Side-chain replacements in an antibody against transcription-repair coupling factor

The target was a Cytophagales protein annotated as transcription-repair coupling factor, possibly a single domain of it. The site was a mostly helical surface with a short adjoining loop, and the binder was an antibody Fv with a heavy chain (HC) and a light chain (LC).

Target sequence: MANLKKGFVHTVFFWLKDKTNEADHKALHAGLLELSKIDLIQTAYVGLPADTNRAVIDSSYQFSITFVFDTPEQQAAYQTDPDHLAFVEKCSHLWEKVVVYDAES

Starting antibody: VH: EVQLVQSGAEVKKPGESLKISCKGSGYDFDFLFIGWVRQMPGKGLEWMGLIFDAIDTIEYSPSFQGQVTISADKSITTAYLQWSSLKASDTAMYYCARQPYGGKLYYASWGQGTLVTVSS VL: DIVMTQTPLSSPVTLGQPASISCRSSQSLLTSLGTTYLSWLQQRPGQPPRLLIYEASNRASGVPDRFSGSGAGTDFTLKISRVEAEDVGVYYCMQSLQLPYTFGGGTKVEIK

Folding the sequences together gives this model.
Amino acid sequence: MANLKKGFVHTVFFWLKDKTNEADHKALHAGLLELSKIDLIQTAYVGLPADTNRAVIDSSYQFSITFVFDTPEQQAAYQTDPDHLAFVEKCSHLWEKVVVYDAES
Amino acid sequence: EVQLVQSGAEVKKPGESLKISCKGSGYDFDFLFIGWVRQMPGKGLEWMGLIFDAIDTIEYSPSFQGQVTISADKSITTAYLQWSSLKASDTAMYYCARQPYGGKLYYASWGQGTLVTVSS
Amino acid sequence: DIVMTQTPLSSPVTLGQPASISCRSSQSLLTSLGTTYLSWLQQRPGQPPRLLIYEASNRASGVPDRFSGSGAGTDFTLKISRVEAEDVGVYYCMQSLQLPYTFGGGTKVEIK
Repeated sequence: MANLKKGFVHTVFFWLKDKTNEADHKALHAGLLELSKIDLIQTAYVGLPADTNRAVIDSSYQFSITFVFDTPEQQAAYQTDPDHLAFVEKCSHLWEKVVVYDAES
Repeated sequence: EVQLVQSGAEVKKPGESLKISCKGSGYDFDFLFIGWVRQMPGKGLEWMGLIFDAIDTIEYSPSFQGQVTISADKSITTAYLQWSSLKASDTAMYYCARQPYGGKLYYASWGQGTLVTVSS
Repeated sequence: DIVMTQTPLSSPVTLGQPASISCRSSQSLLTSLGTTYLSWLQQRPGQPPRLLIYEASNRASGVPDRFSGSGAGTDFTLKISRVEAEDVGVYYCMQSLQLPYTFGGGTKVEIK
């Protein structure tokens, strides 16, 4: 039986400006993998759309992240963490859209 | 080469409003990442705050929170610093500074400064 | 807030001799990704600040190799191997590890 965990879950979906540009794919992927190493993050997931197909599934994005923090204060600190700011400065020109979902328990 | 050109020197009286500008050119992103620094006459550098419009972030030093407003107009690559009611103690040189492209966090480019003089 | 403490406050130096400036931070400036968020700035009289050193030890473009930065964690040093007349000014360390960003109090280098 799975244990119900408490925390702050920060989930982001990324849509690239040029979905056919392989270099842009690689650059954003590498940037997200580096981002996931920030030590404020307790659990990190970096992914692509799964091979699933139902009417309720939105698989139009190119990358997703899910970062779990112990507290809202740690997520707030993450937002201004220098490595996060550096990631945004380096990579934000690659995407046309991001959607953020923040949830806490 | 990135250039930051600030608006010209200002002479004001206490209680007046003021908005100074910092226009970037010479190297383009889709965003502004600009910090503001105060230098009072004969004193060191004080970080006032920054704007990073790629993530809709404006952050202030606690010393300046509520004292100034930082804003930007992305369409003309310009950042602003403004006061609703100047005090004589606001007399200082004000610099803008910009992070370089490539994911590095330091102030590589600096404006020439805007001298603000507030006196009765 | 991270406190940045510079010493000395003033460094009078004979032309052609070395100068050394210390900066201490109240906490480590190193992140888990291996970046040290410490920079050195030069401000010549009547001019805006200019970047000299970034990430503790890297010279910015156009900075002469007589300038060098060293240190890690909380203790950092800027060295000028042979001071020239154009090196007169105030030098600042700055941390960009966390907001608010903070500067050291400055070190005035002058020719004696």

All structures and binding outcomes here were computed, and none was measured. Numbering is sequential along each chain and follows no antibody scheme.

The target's helical stretch from T80 to H93 offered the nonpolar P82, L85, A86 and V88 alongside the acidic D83 and E89. Beside it lay E34, K37, I38 and D39. In the starting model, the HC mainly covered target L85 to E89, while the LC met T80 to D83 and the neighboring patch. Each round was compared with the incumbent, the best design up to that point.

1. Replacing F with M at HC position 33, in CDR-H1, was disfavored by the calculation. The aromatic ring had rested against target L85 and E89, whereas methionine only grazed E89. A slender, flexible chain probably covered this helix face less well. The starting design remained the incumbent.

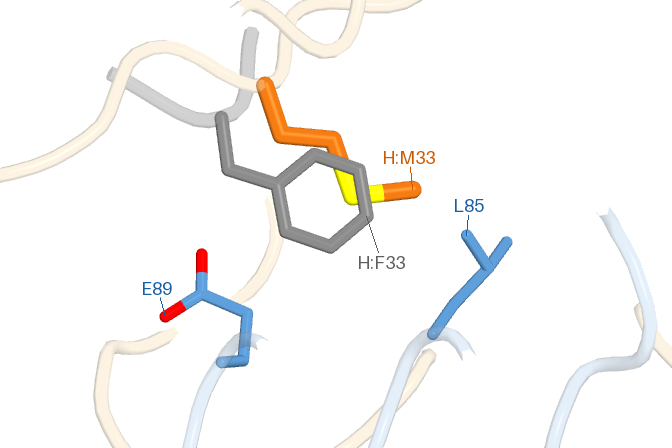
F to M at HC position 33 near target L85 and E89, with the old side chain gray, the new one orange and target residues blue. These views use one predicted model apiece and draw its polar contacts as dashes; some don't hold up in repeat predictions, and the text doesn't count them.

2. S to H at LC position 32, together with S to Y at LC position 96, was strongly disfavored. In CDR-L1, S32 had hydrogen-bonded to the backbone of target K37 and D39, while S96 in CDR-L3 had brushed target P82. The variant could not be placed reliably and was dropped. Either larger side chain might have crowded the interface, but their effects could not be separated.

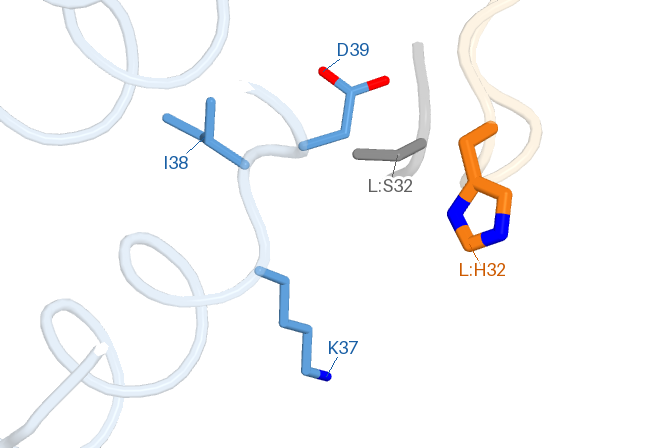
S to H at LC position 32, overlaid on the earlier pose beside target K37, I38 and D39.

3. The calculation strongly disfavored Y to F at LC position 37, in CDR-L1. Tyrosine had laid its ring against target P82 and hydrogen-bonded to D83, and phenylalanine yielded no dependable pose. Since only a hydroxyl was removed, its bond to the carboxylate appeared to be an important anchor. Tyrosine stayed.

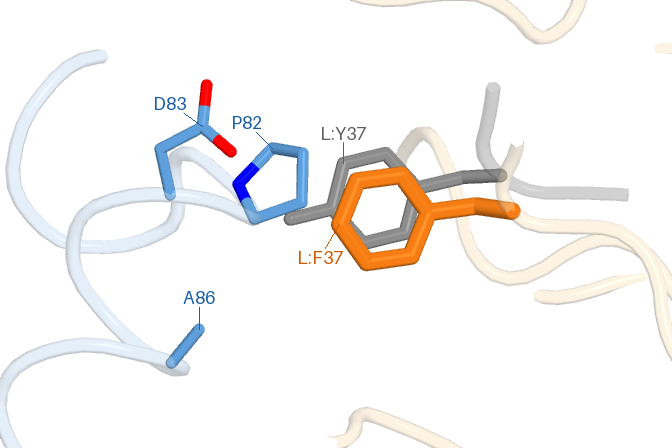
Y to F at LC position 37, with target P82, D83 and A86.

4. G to L at HC position 102, in CDR-H3, made essentially no difference. The glycine backbone had hydrogen-bonded to target E89, while leucine found no consistent contact. The position seemed to have room for a side chain and little reliance on that bond. The incumbent was retained.

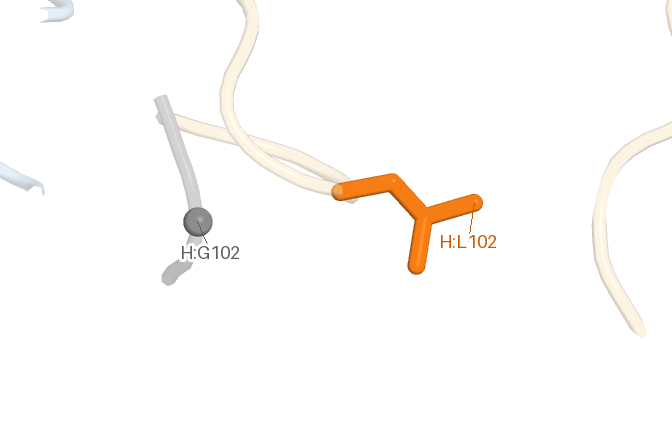
G to L at HC position 102, with the old binder overlaid on the new pose and no target residue near enough to draw.

5. F to N at HC position 31, combined with L to F at LC position 97, was favored by the calculation. In CDR-H1, a ring lying against target E89 gave way to an amide hydrogen-bonded to target S92. LC position 97, in CDR-L3, only skimmed target P82 before and after. Elsewhere, HC E59 left target T80, and LC S32 lost its bond to the target K37 backbone. The new hydrogen bond offered a plausible explanation, though neither replacement was tested alone. Both were carried forward.

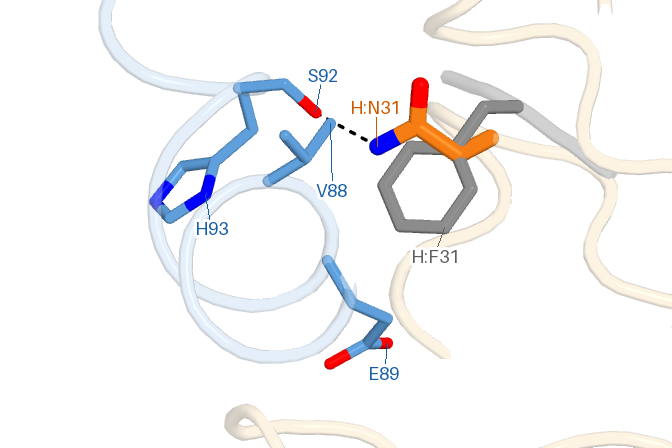
F to N at HC position 31, with target V88, E89, S92 and H93.

6. L to K at LC position 33, in CDR-L1, was heavily disfavored. Leucine had nestled against target K37, I38 and D83, and the lysine variant had no trustworthy pose. Despite the acids nearby, this spot probably needed a nonpolar group against I38 and the hydrocarbon stem of K37. Leucine was kept.

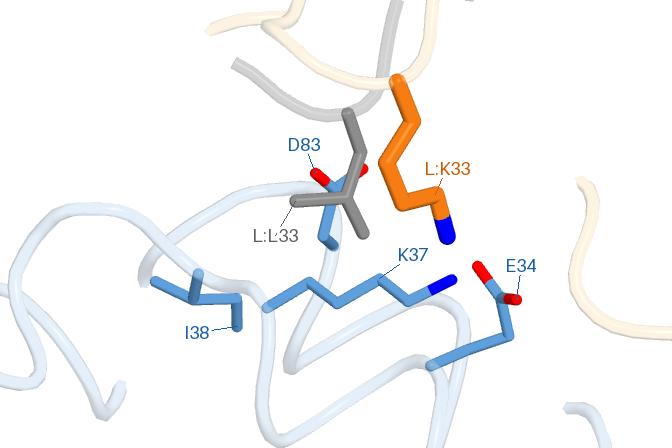
L to K at LC position 33, with target E34, K37, I38 and D83.

7. Pairing L to I at HC position 105 with T to S at LC position 31 left predicted binding about level. In CDR-H3, leucine had spanned target P82, L85 and A86, but isoleucine reached only L85. In CDR-L1, serine preserved the hydrogen bond to target D83 without threonine's packing, and LC F97 settled against target P82. Neither replacement was adopted from this round.

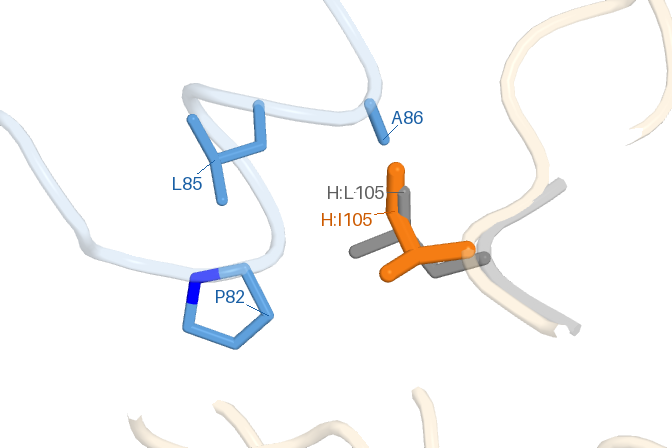
L to I at HC position 105, with target P82, L85 and A86.

8. The calculation disfavored F to W at HC position 33 together with S to T at LC position 32. Tryptophan reached target L85 as well as E89, where the incumbent's phenylalanine met only E89, but HC F52 lost its own contact with L85. Threonine stayed against target D39 while losing the hydrogen bond to its backbone. Either loss could have outweighed the larger ring's reach, and the pair was discarded.

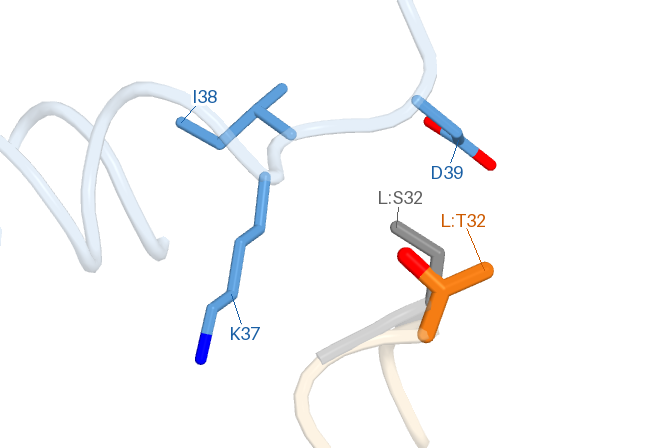
S to T at LC position 32, with target K37, I38 and D39.

9. On its own, T to S at LC position 31 was favored and entered the incumbent. The hydrogen bond to target D83 survived, the LC L33 backbone gained a bond to the same residue, and LC F97 packed against target P82. Removing a methyl group may have let the loop fit more closely around D83. By inference, the isoleucine in round 7 had cancelled this benefit.

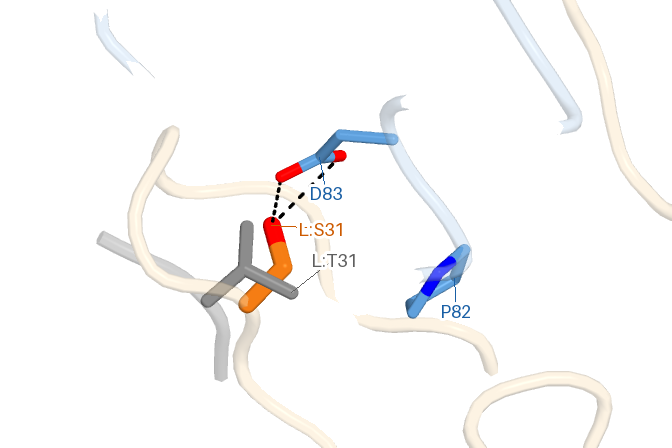
T to S at LC position 31, with target P82 and D83.

10. L to R at HC position 105 was strongly disfavored by the calculation. Leucine had covered target P82, L85 and A86, and no reliable pose emerged with arginine. That nonpolar patch presumably offered little compensation for burying a long, charged side chain. The incumbent stood.

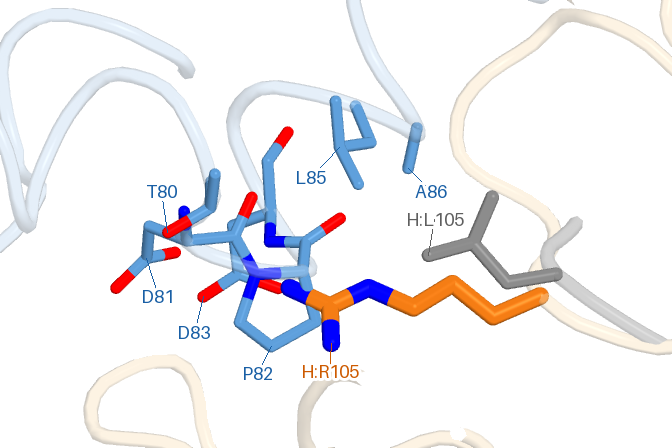
L to R at HC position 105, overlaid on the earlier pose near target residues including P82, L85 and A86.

11. With G to R at HC position 103, in CDR-H3, the design was disfavored. Glycine's backbone hydrogen bond to target E89 disappeared, and arginine made only glancing contact with that residue. Placing a positive charge near an acid did not produce a salt bridge in the model, and glycine remained.

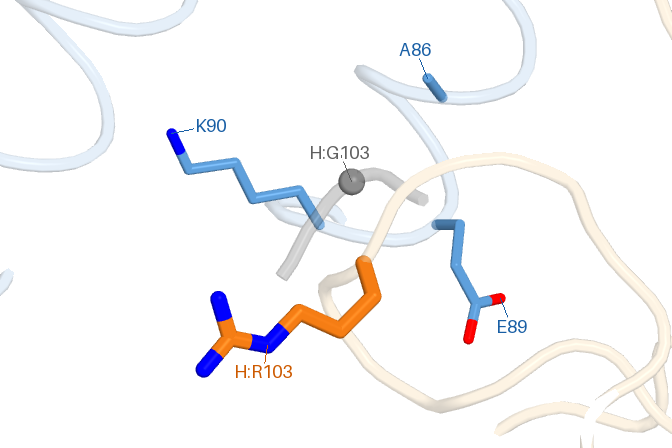
G to R at HC position 103, with target A86, E89 and K90.

12. The calculation was indifferent to Y to T at HC position 101, in CDR-H3. Both residues merely brushed target E89, suggesting that the large ring had contributed little to the interface. The replacement was not kept.

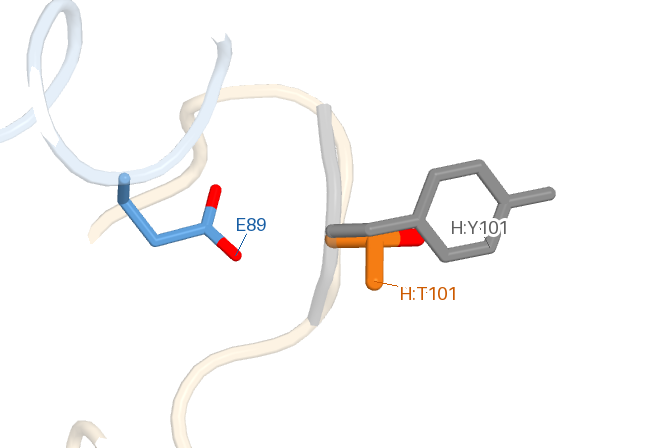
Y to T at HC position 101, with target E89.

13. L to P at LC position 33, made with F to L at LC position 97, was strongly disfavored. Proline still met target K37, I38 and D83 but lost contact with E34. The backbone bond to D83 also vanished, consistent with proline's lack of an amide hydrogen. LC L97 only grazed target P82, although HC F33 regained target L85. The cost could not be assigned to either replacement alone, and both were dropped.

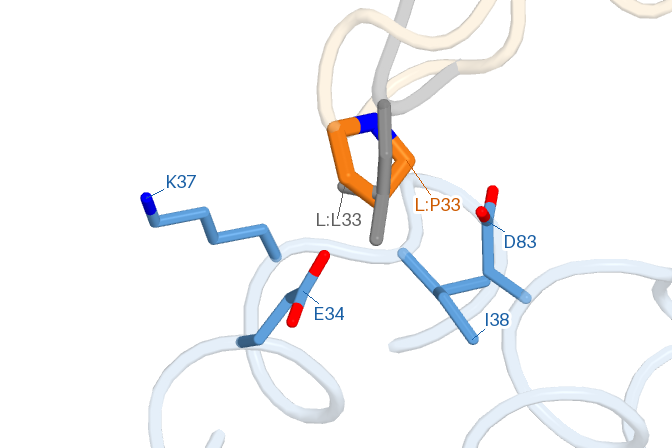
L to P at LC position 33, with target E34, K37, I38 and D83.

14. D to S at HC position 30, in CDR-H1, was neither favored nor disfavored. Aspartate had formed a salt bridge with target K17 and leaned on H93, whereas serine scarcely reached H93. An ion pair at the rim may have been worth little because water competed for both charges. The incumbent was unchanged.

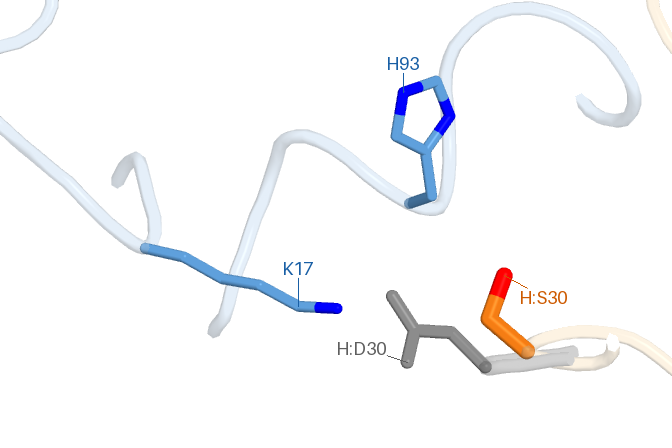
D to S at HC position 30, with target K17 and H93.

15. The calculation disfavored G to T at HC position 103. The backbone bond to target E89 was lost, leaving only a light touch on target A86. Because threonine and arginine both lost that bond despite their different chemistry, the loop probably needed glycine's small size or backbone freedom. Glycine was kept.

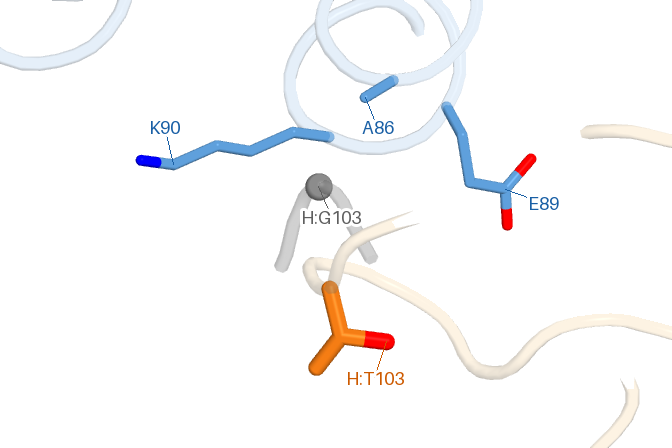
G to T at HC position 103, with target A86, E89 and K90.

16. G to D at HC position 102 was favored by the calculation and carried forward. Glycine's backbone bond to target E89 gave way to a carboxylate close to that acid, normally a repulsive arrangement that did not explain the gain. However, HC Q99 and L105 now packed against E89, and the L105 backbone hydrogen-bonded to it. Aspartate may have reshaped CDR-H3 in a way that leucine in round 4 had not.

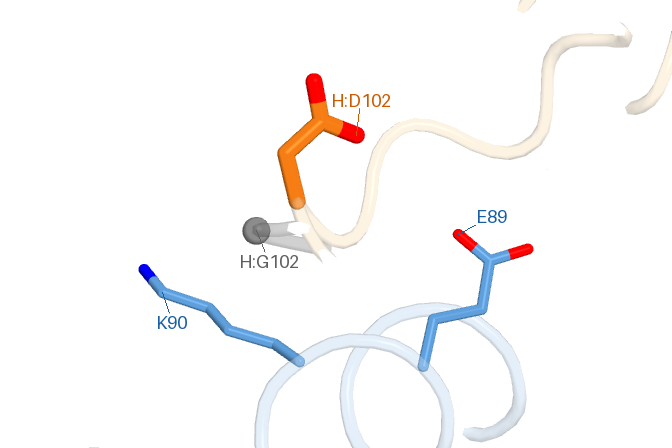
G to D at HC position 102, with target E89 and K90.

The design from round 16 was the best overall, and the calculation strongly favored it over the start. Its complex was confidently predicted. It carried F to N at position 31 and G to D at position 102 in the HC, with T to S at position 31 and L to F at position 97 in the LC.

Final antibody: VH: EVQLVQSGAEVKKPGESLKISCKGSGYDFDNLFIGWVRQMPGKGLEWMGLIFDAIDTIEYSPSFQGQVTISADKSITTAYLQWSSLKASDTAMYYCARQPYDGKLYYASWGQGTLVTVSS VL: DIVMTQTPLSSPVTLGQPASISCRSSQSLLSSLGTTYLSWLQQRPGQPPRLLIYEASNRASGVPDRFSGSGAGTDFTLKISRVEAEDVGVYYCMQSFQLPYTFGGGTKVEIK

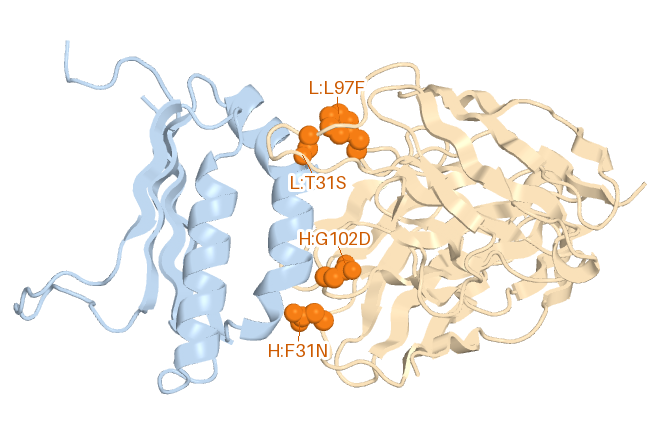
The final complex, with the target pale blue, the binder pale orange and side chains that differ from the start as orange spheres.

Against this target, the predictions favored hydrogen bonds around its acids and closely fitted nonpolar side chains beside them. On the LC, that meant tyrosine at 37 and serine at 31 for target D83, serine at 32 for the D39 backbone, and leucine at 33 against K37 and I38. On the HC, it meant leucine at 105 across target P82, L85 and A86, phenylalanine at 33 against the helix, and glycine at 103 beside aspartate at 102. HC N31 and LC F97 were favored as a pair, and support for LC S32 also came only from paired replacements. HC F52 and I55 added packing but were never varied, while HC positions 30 and 101 tolerated the smaller residues tried.

The predictions argued against putting a positive charge at LC 33 or HC 105, removing the hydroxyl of LC Y37, or adding a side chain at HC 103. Near target E89, they appeared to favor loop fit and backbone hydrogen bonding over simple matching of opposite charges.